Designing a minibinder against a DUF6036 domain-containing protein

The starting design is an 82-residue minibinder that lays its first helix across a mostly helical surface of the target, a DUF6036 domain-containing protein from unclassified Chloroflexota.

Target sequence: MDRDDLARVLGEVDRRLSASCDIAIVGGAAMILHFGARRATRDVDMLLLRGDTTELRQAIEAVAQRNDLPEDWMSDAAKGFADILPSDFYHRLTPLELPLQRLRVYALGCPEQTAMKIVALREQDLEDLELLLPQLSESDKRTLVAIMNHVSGFRMDWAQRIKYFLEEQGWPTE

Starting design: NPPLESLRGKIRRKWFIFKINMRLLYVFIATGNTDKELFRELVDNLDDASKSFRDFLRENGLEFLAKKVSKIYFSFLGKVFQ

Computed backbone of the complex, before any changes:
Amino acid sequence: MDRDDLARVLGEVDRRLSASCDIAIVGGAAMILHFGARRATRDVDMLLLRGDTTELRQAIEAVAQRNDLPEDWMSDAAKGFADILPSDFYHRLTPLELPLQRLRVYALGCPEQTAMKIVALREQDLEDLELLLPQLSESDKRTLVAIMNHVSGFRMDWAQRIKYFLEEQGWPTE
Amino acid sequence: NPPLESLRGKIRRKWFIFKINMRLLYVFIATGNTDKELFRELVDNLDDASKSFRDFLRENGLEFLAKKVSKIYFSFLGKVFQ
Repeated sequence: MDRDDLARVLGEVDRRLSASCDIAIVGGAAMILHFGARRATRDVDMLLLRGDTTELRQAIEAVAQRNDLPEDWMSDAAKGFADILPSDFYHRLTPLELPLQRLRVYALGCPEQTAMKIVALREQDLEDLELLLPQLSESDKRTLVAIMNHVSGFRMDWAQRIKYFLEEQGWPTE
Repeated sequence: NPPLESLRGKIRRKWFIFKINMRLLYVFIATGNTDKELFRELVDNLDDASKSFRDFLRENGLEFLAKKVSKIYFSFLGKVFQ
């Protein structure tokens, strides 16, 4: 799904909702819809911020059937990031300007999105980081350092990926 | 799609991914880590990075570099699993 596909299927989910629902998107869909990536993704990873889980899931399943999409094309599989990010990430959620009535879609802030890419550090993540790094404000850079210090204690491989990325980029560690 | 970044930039990126996955697996073993699921993930990631890099080099006519990557990979595996 490219940008137009994502906007279309999110619009189909929106029209199937009877009450307002707020979600944060991450990963590839956030890169495409908010951070300017020009590519396609297979799925939409989200965190439910507010709304009826049952109604949202039913809408997602109906859109999957109508569009011949996998059953898990849109899911909260990435909700674990809310457990590992510093809790102030909620304050940097940025609303997307989509023509939706009931579904409100937010993207992670640039420092949070950047941190999640650094801990994953796959080939696509390096491409995405080339797009994200220039978008960081000076305040975002300080926030990113704080996030990386926070998450480096959770897993050995995350700590090592952060270390190696900073070394290769010559990134200040203040 | 800038032409200047297409081949040289992609080689640099694939080399970095290959290198960091070797370092990750090395550190995992050197520190005596016993997480079996993380171990499998790190081994699979390195194998995938090596294959992706070798395949890319061959597709672009750089067989001599693909052979060098293969030698580095298998030499590393020999050291790590002995």

All structures here are computed, and all binding effects are predicted from them rather than measured.

Early in binder helix 1, R13 and K14 form salt bridges with target glutamates, while F16 and I17 rest on the target's L121 to L126 stretch. Farther along, I20, R23, L24, V27 and F28 follow the target from M156 to Y164. Helix 2 adds L38 and E41 beside target D157. Each design below is made from, and compared with, the best so far, called the incumbent.

1. Should I prioritize R23I with L24R when choosing binders to make? No; predicted binding falls sharply, and the incumbent stays. In helix 1, R23 lies against target Y164, and L24 against target D157, Q160 and R161. After the swaps, the binder cannot be placed reliably. Lost packing or repulsion from R161 may contribute, but neither swap can be blamed alone.

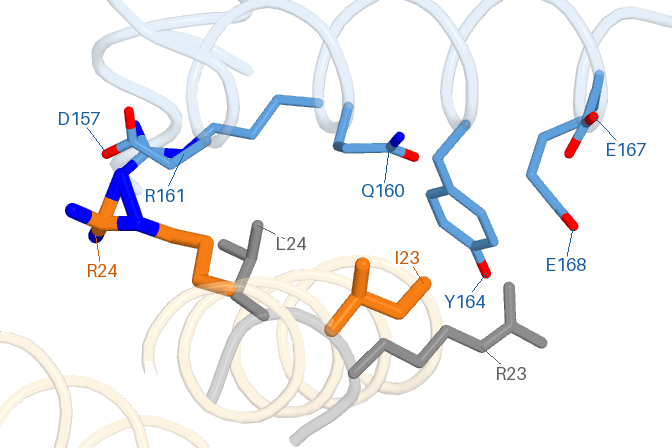
R23I and L24R near target D157, Q160, R161 and Y164, with old side chains gray, new ones orange and target residues blue. Here and below, any dashes link polar atoms that lie close in one sampled model; a bond that most other predictions lack is treated as absent in the text.

2. Is binding gained or reduced with I17N? Greatly reduced, by prediction, so the swap is dropped. I17 in helix 1 nestles against target R122, E123 and L126, whereas the N17 design has no dependable bound arrangement. Polar asparagine probably cannot replace isoleucine's hydrophobic packing.

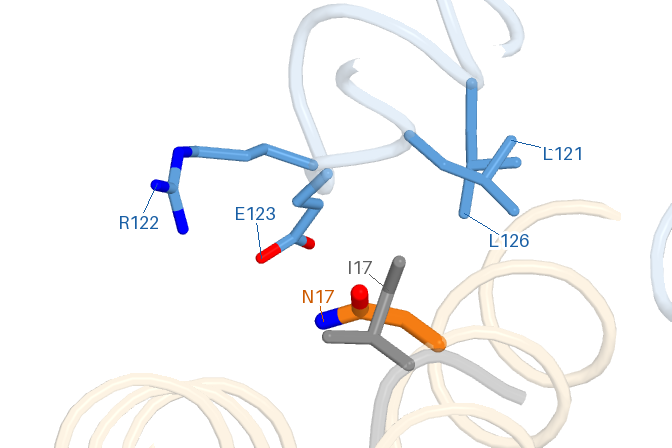
I17N beside target L121, R122, E123 and L126.

3. Is this binder improved by I20R? It appears not; modelled binding worsens, and I20 stays. This helix 1 isoleucine touches target Y164. Arginine keeps that contact, reaches target L121 and hydrogen-bonds to the backbone of A120 and L121, but brings its positive charge close to target R161. Repulsion may outweigh the new bonds.

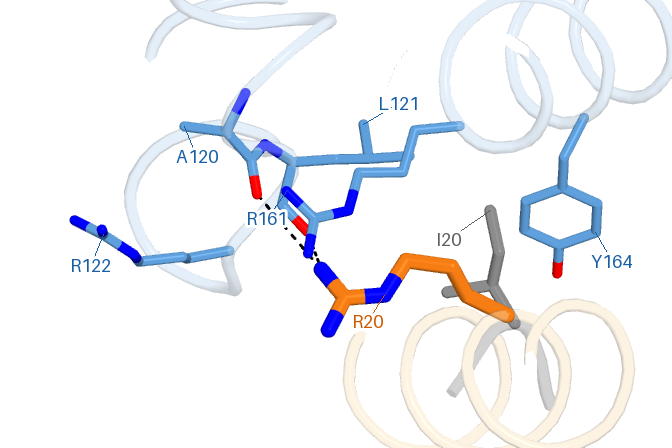
I20R among target A120, L121, R161 and Y164.

4. Does N45K compromise binding? It doesn't; it strengthens predicted binding and joins the incumbent. N45 in helix 2 only grazes target R161, and lysine puts a like charge near that same arginine. The contacts do not explain the gain.

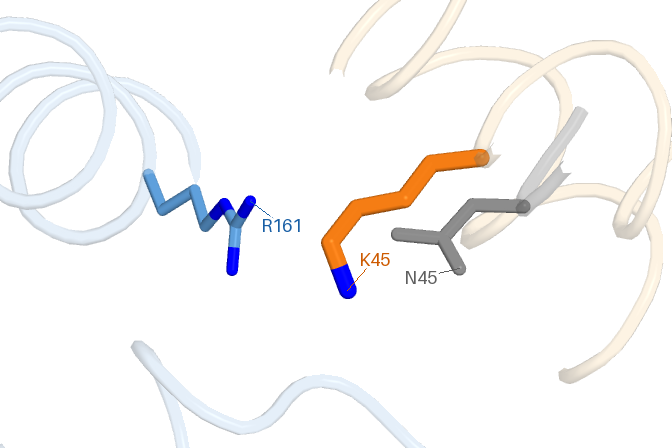
N45K beside target R161.

5. If L42N were made, would you call the result a stronger or weaker binder? Weaker, as computed, so L42 remains. This helix 2 leucine brushes target D157, while asparagine makes no lasting contact. Binder F16 also loses target L121, and binder E41 its salt bridge to target R155. Leucine may help position the binder's helices.

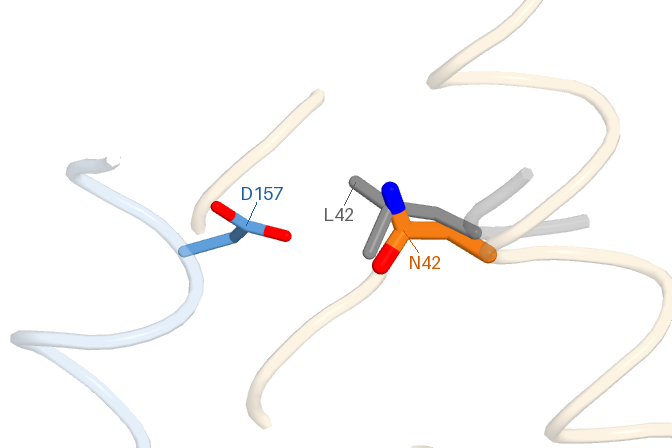
L42N near target D157.

6. Should I prioritize V27Y? Yes; predicted binding rises, and the swap is carried forward. In the incumbent, V27 on helix 1 only skims target Q160 and Y164. Tyrosine settles against target M156 and Q160, and binder L24 also gains contact with M156. The larger ring plausibly fills space that valine leaves open.

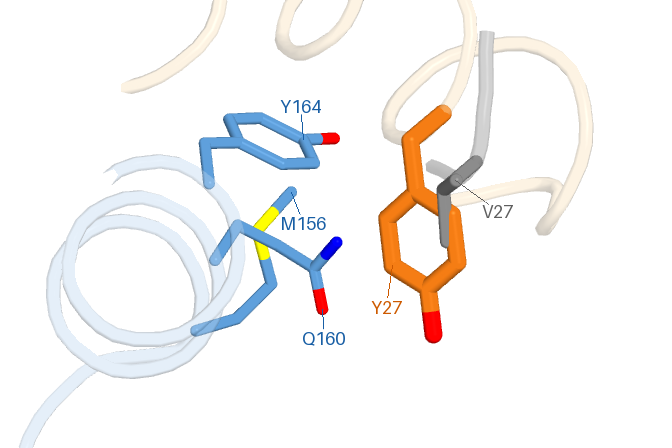
V27Y with target M156, Q160 and Y164.

7. Is binding gained or reduced with K10R? Neither; the prediction is about unchanged, and K10 stays. Both positive side chains make only glancing contact from helix 1 to target E123. A salt bridge appears between binder R13 and target E127, without evident benefit.

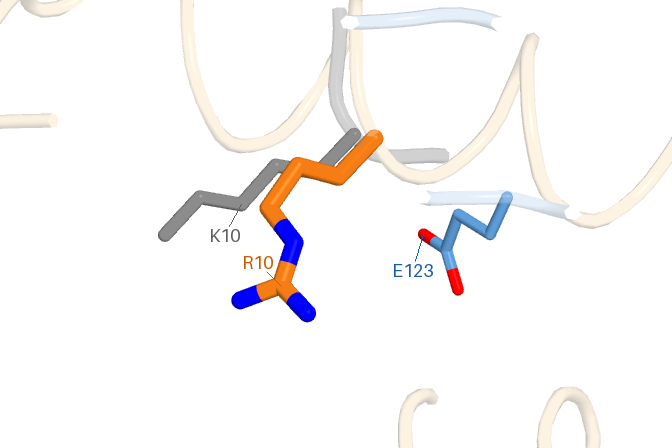
K10R near target E123.

8. Is this binder improved by R13Y with S52V? It appears not; computed binding worsens greatly, and both are discarded. R13 in helix 1 rests on target L126 and E127 and pairs with E130. Tyrosine touches L126 and E130 and hydrogen-bonds to the L126 backbone, but the salt bridge goes, and binder K14 and F16 lose packing. Position 52 in helix 2 scarcely reaches target E123 either way. The lost charge pair is a plausible cause, though the swaps are not tested separately.

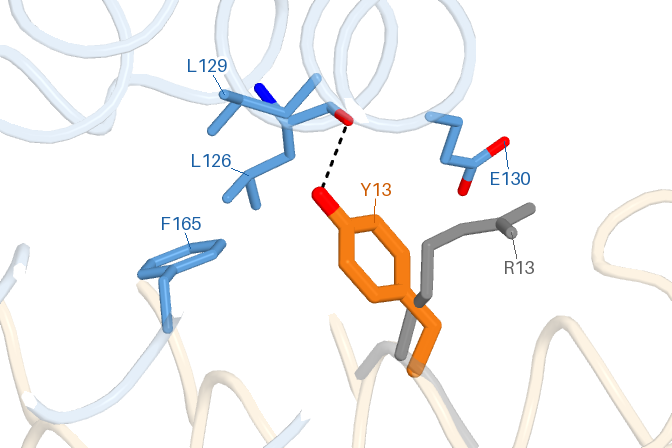
R13Y near target L126 and E130, with the old binder laid onto the new pose.

9. Does R23A with K45L compromise binding? Yes, severely in the prediction, so the incumbent stands. In helix 1, alanine still touches target Y164 but forfeits the salt bridge R23 makes with target E167. In helix 2, leucine removes the like charge near target R161 and hardly contacts it. Binder L24 and F28 also lose target M156. Either swap, or both, could be responsible.

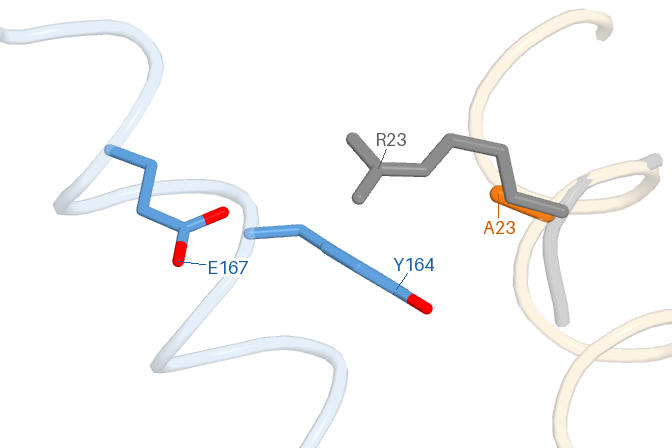
R23A beside target Y164 and E167.

10. Would P2I give a stronger or weaker binder? Neither; expected binding is comparable, and P2 is retained. Neither residue at this loop position holds a contact with the target, which probably explains the indifference.

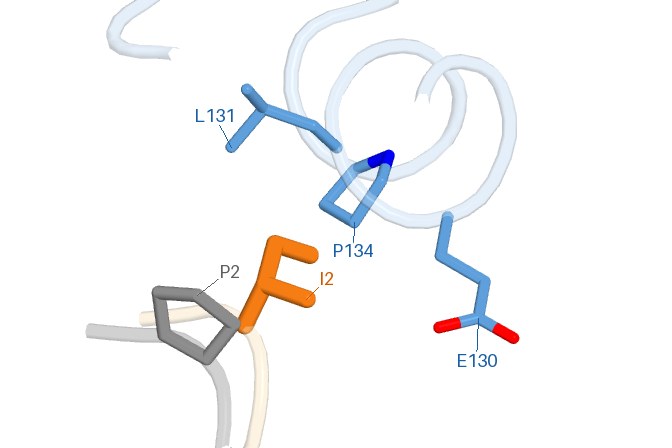
P2I with target E130, L131 and P134.

11. Should I prioritize L38N? No; predicted binding falls, and L38 stays. From helix 2, leucine leans on target M156 and D157, whereas asparagine merely grazes target R155. Binder L24 loses M156 and D157 too, suggesting that asparagine unsettles the neighboring packing despite new salt bridges elsewhere.

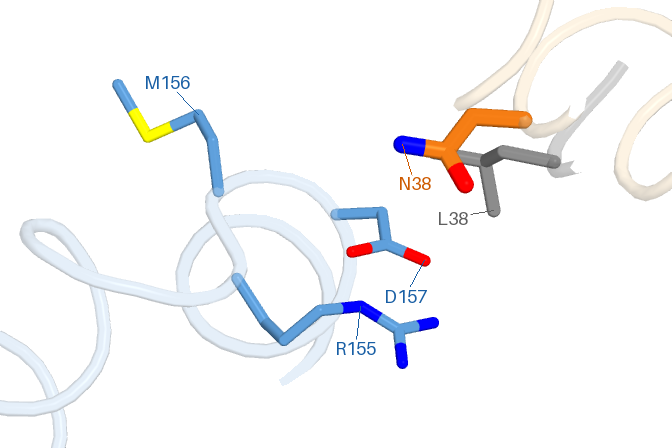
L38N near target R155, M156 and D157.

12. Is binding gained or reduced with F16L and L24V? Gained, as modelled, and this design becomes the incumbent. Both helix 1 positions stay hydrophobic but shrink. Position 16 trades target L121 for F165, keeping L126 and E168. Position 24 trades target M156 for Y164, keeping D157, Q160 and R161. Binder I20 now also meets target R161 and F165, and binder K45 lies against R161. The pair may let the helix seat more closely, though neither swap can take the credit alone.

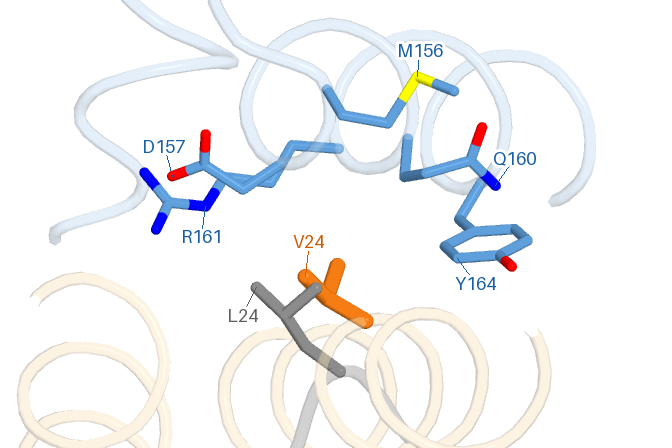
L24V among target M156, D157, Q160, R161 and Y164.

13. Is this binder improved by I20F with R23K? It appears not; predicted binding worsens, and neither helix 1 swap is kept. Phenylalanine retains target L121, Y164 and F165 but exchanges R161 for E168. Lysine stays on Y164 and adds a backbone hydrogen bond to it, yet lacks the salt bridge to target E167. Binder L16 and V24 also shed contacts. Extra bulk, the missing bridge or both may be at fault.

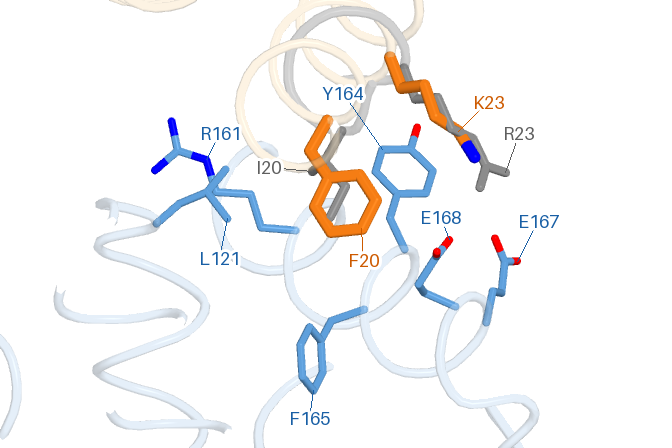
I20F and R23K with target L121, R161, Y164, F165, E167 and E168.

14. Does L38S compromise binding? No, computed binding is essentially intact, though the incumbent keeps L38. Serine gives up most of this helix 2 position's contact with target D157, while binder F28 picks up contact there, perhaps compensating. Lost bulk alone therefore seems not to explain L38N, although that swap is made in an earlier incumbent.

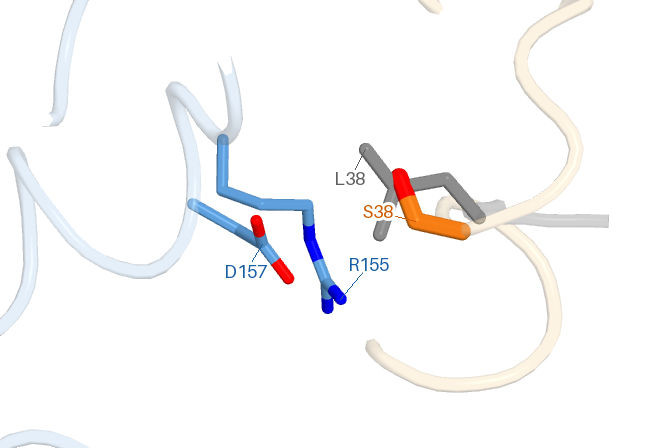
L38S near target R155 and D157.

15. Would you call the E41D design a stronger or weaker binder? Neither; it is predicted to be comparable, and E41 stays. The shorter acid on helix 2 loses the salt bridge to target R155 and remains near the negative target D157. That bridge seems to contribute little.

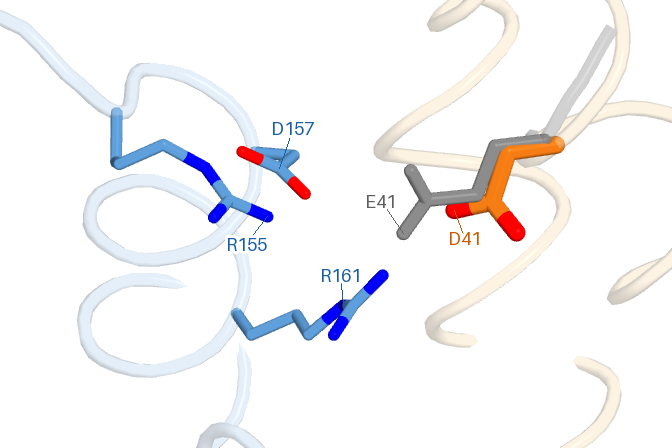
E41D with target R155, D157 and R161.

16. Should I prioritize E41N? There is no particular reason; modelled binding is about unchanged, so the incumbent holds. Neutral asparagine loses both the bridge to target R155 and the like-charge approach to D157, and only brushes target R161. The two effects may cancel, or both may be small.

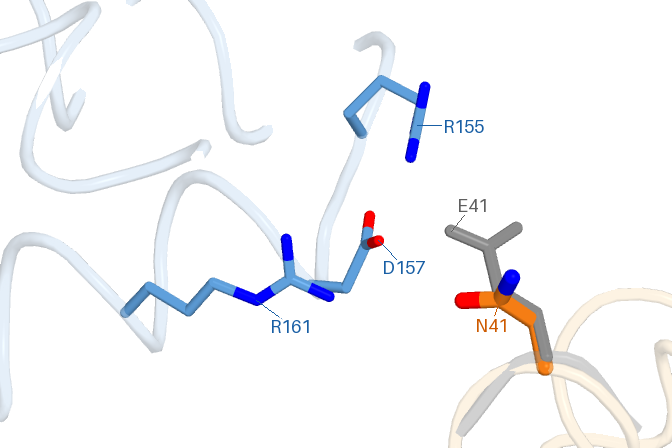
E41N with target R155, D157 and R161.

17. Is binding gained or reduced with E41R? Neither, by prediction, and the swap is not adopted. Glutamate pairs with target R155 but sits near like-charged D157, while arginine meets a like charge in R155 instead. Tolerance of a charge reversal suggests that this position matters little.

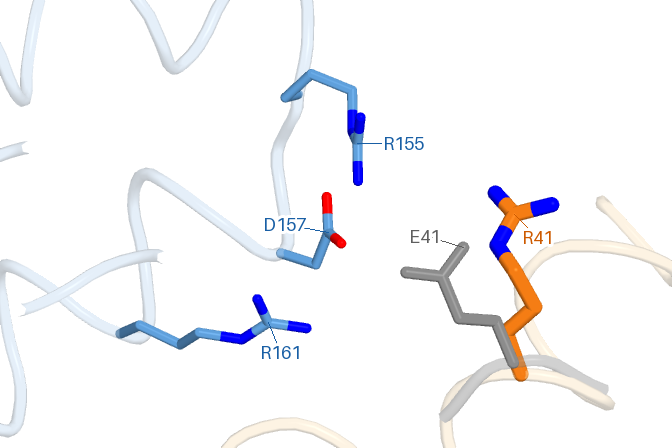
E41R with target R155, D157 and R161.

The best overall is design 12, which carries F16L, L24V, V27Y and N45K. Its interface is modelled with confidence, and it is predicted to bind far better than the start.

Final design: NPPLESLRGKIRRKWLIFKINMRVLYYFIATGNTDKELFRELVDKLDDASKSFRDFLRENGLEFLAKKVSKIYFSFLGKVFQ

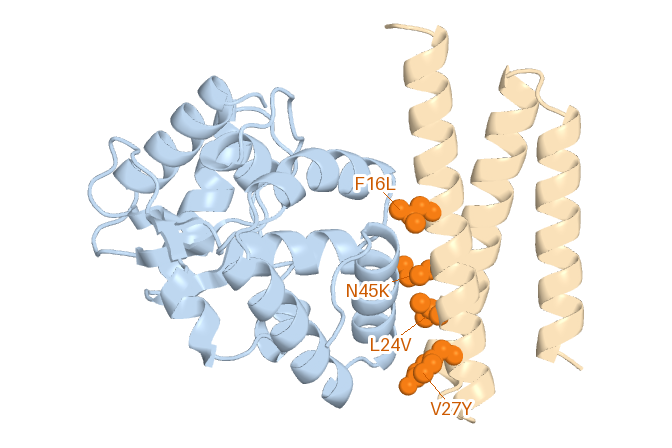
The final complex, with the target pale blue, the binder pale orange and side chains that differ from the start as orange spheres.

Against this target, the predictions favor a hydrophobic stripe on binder helix 1. L16, I17, I20 and V24 supply modestly sized aliphatic side chains for the surface around target L121, L126, Y164 and F165, and the larger Y27 reaches target M156 and Q160. Positive residues flank the stripe, with binder R13, K14, K19 and R23 pairing with target E130, E123, E168 and E167, respectively. On helix 2, lysine at 45 and leucine at 42 are each favored over asparagine, while position 41 tolerates either charge or none.

The predictions disfavor asparagine at binder positions 17 and 38 and arginine at 20, even though the latter adds hydrogen bonds. They also argue for keeping R13 and R23 and avoiding phenylalanine at 20, although that evidence comes only from paired swaps.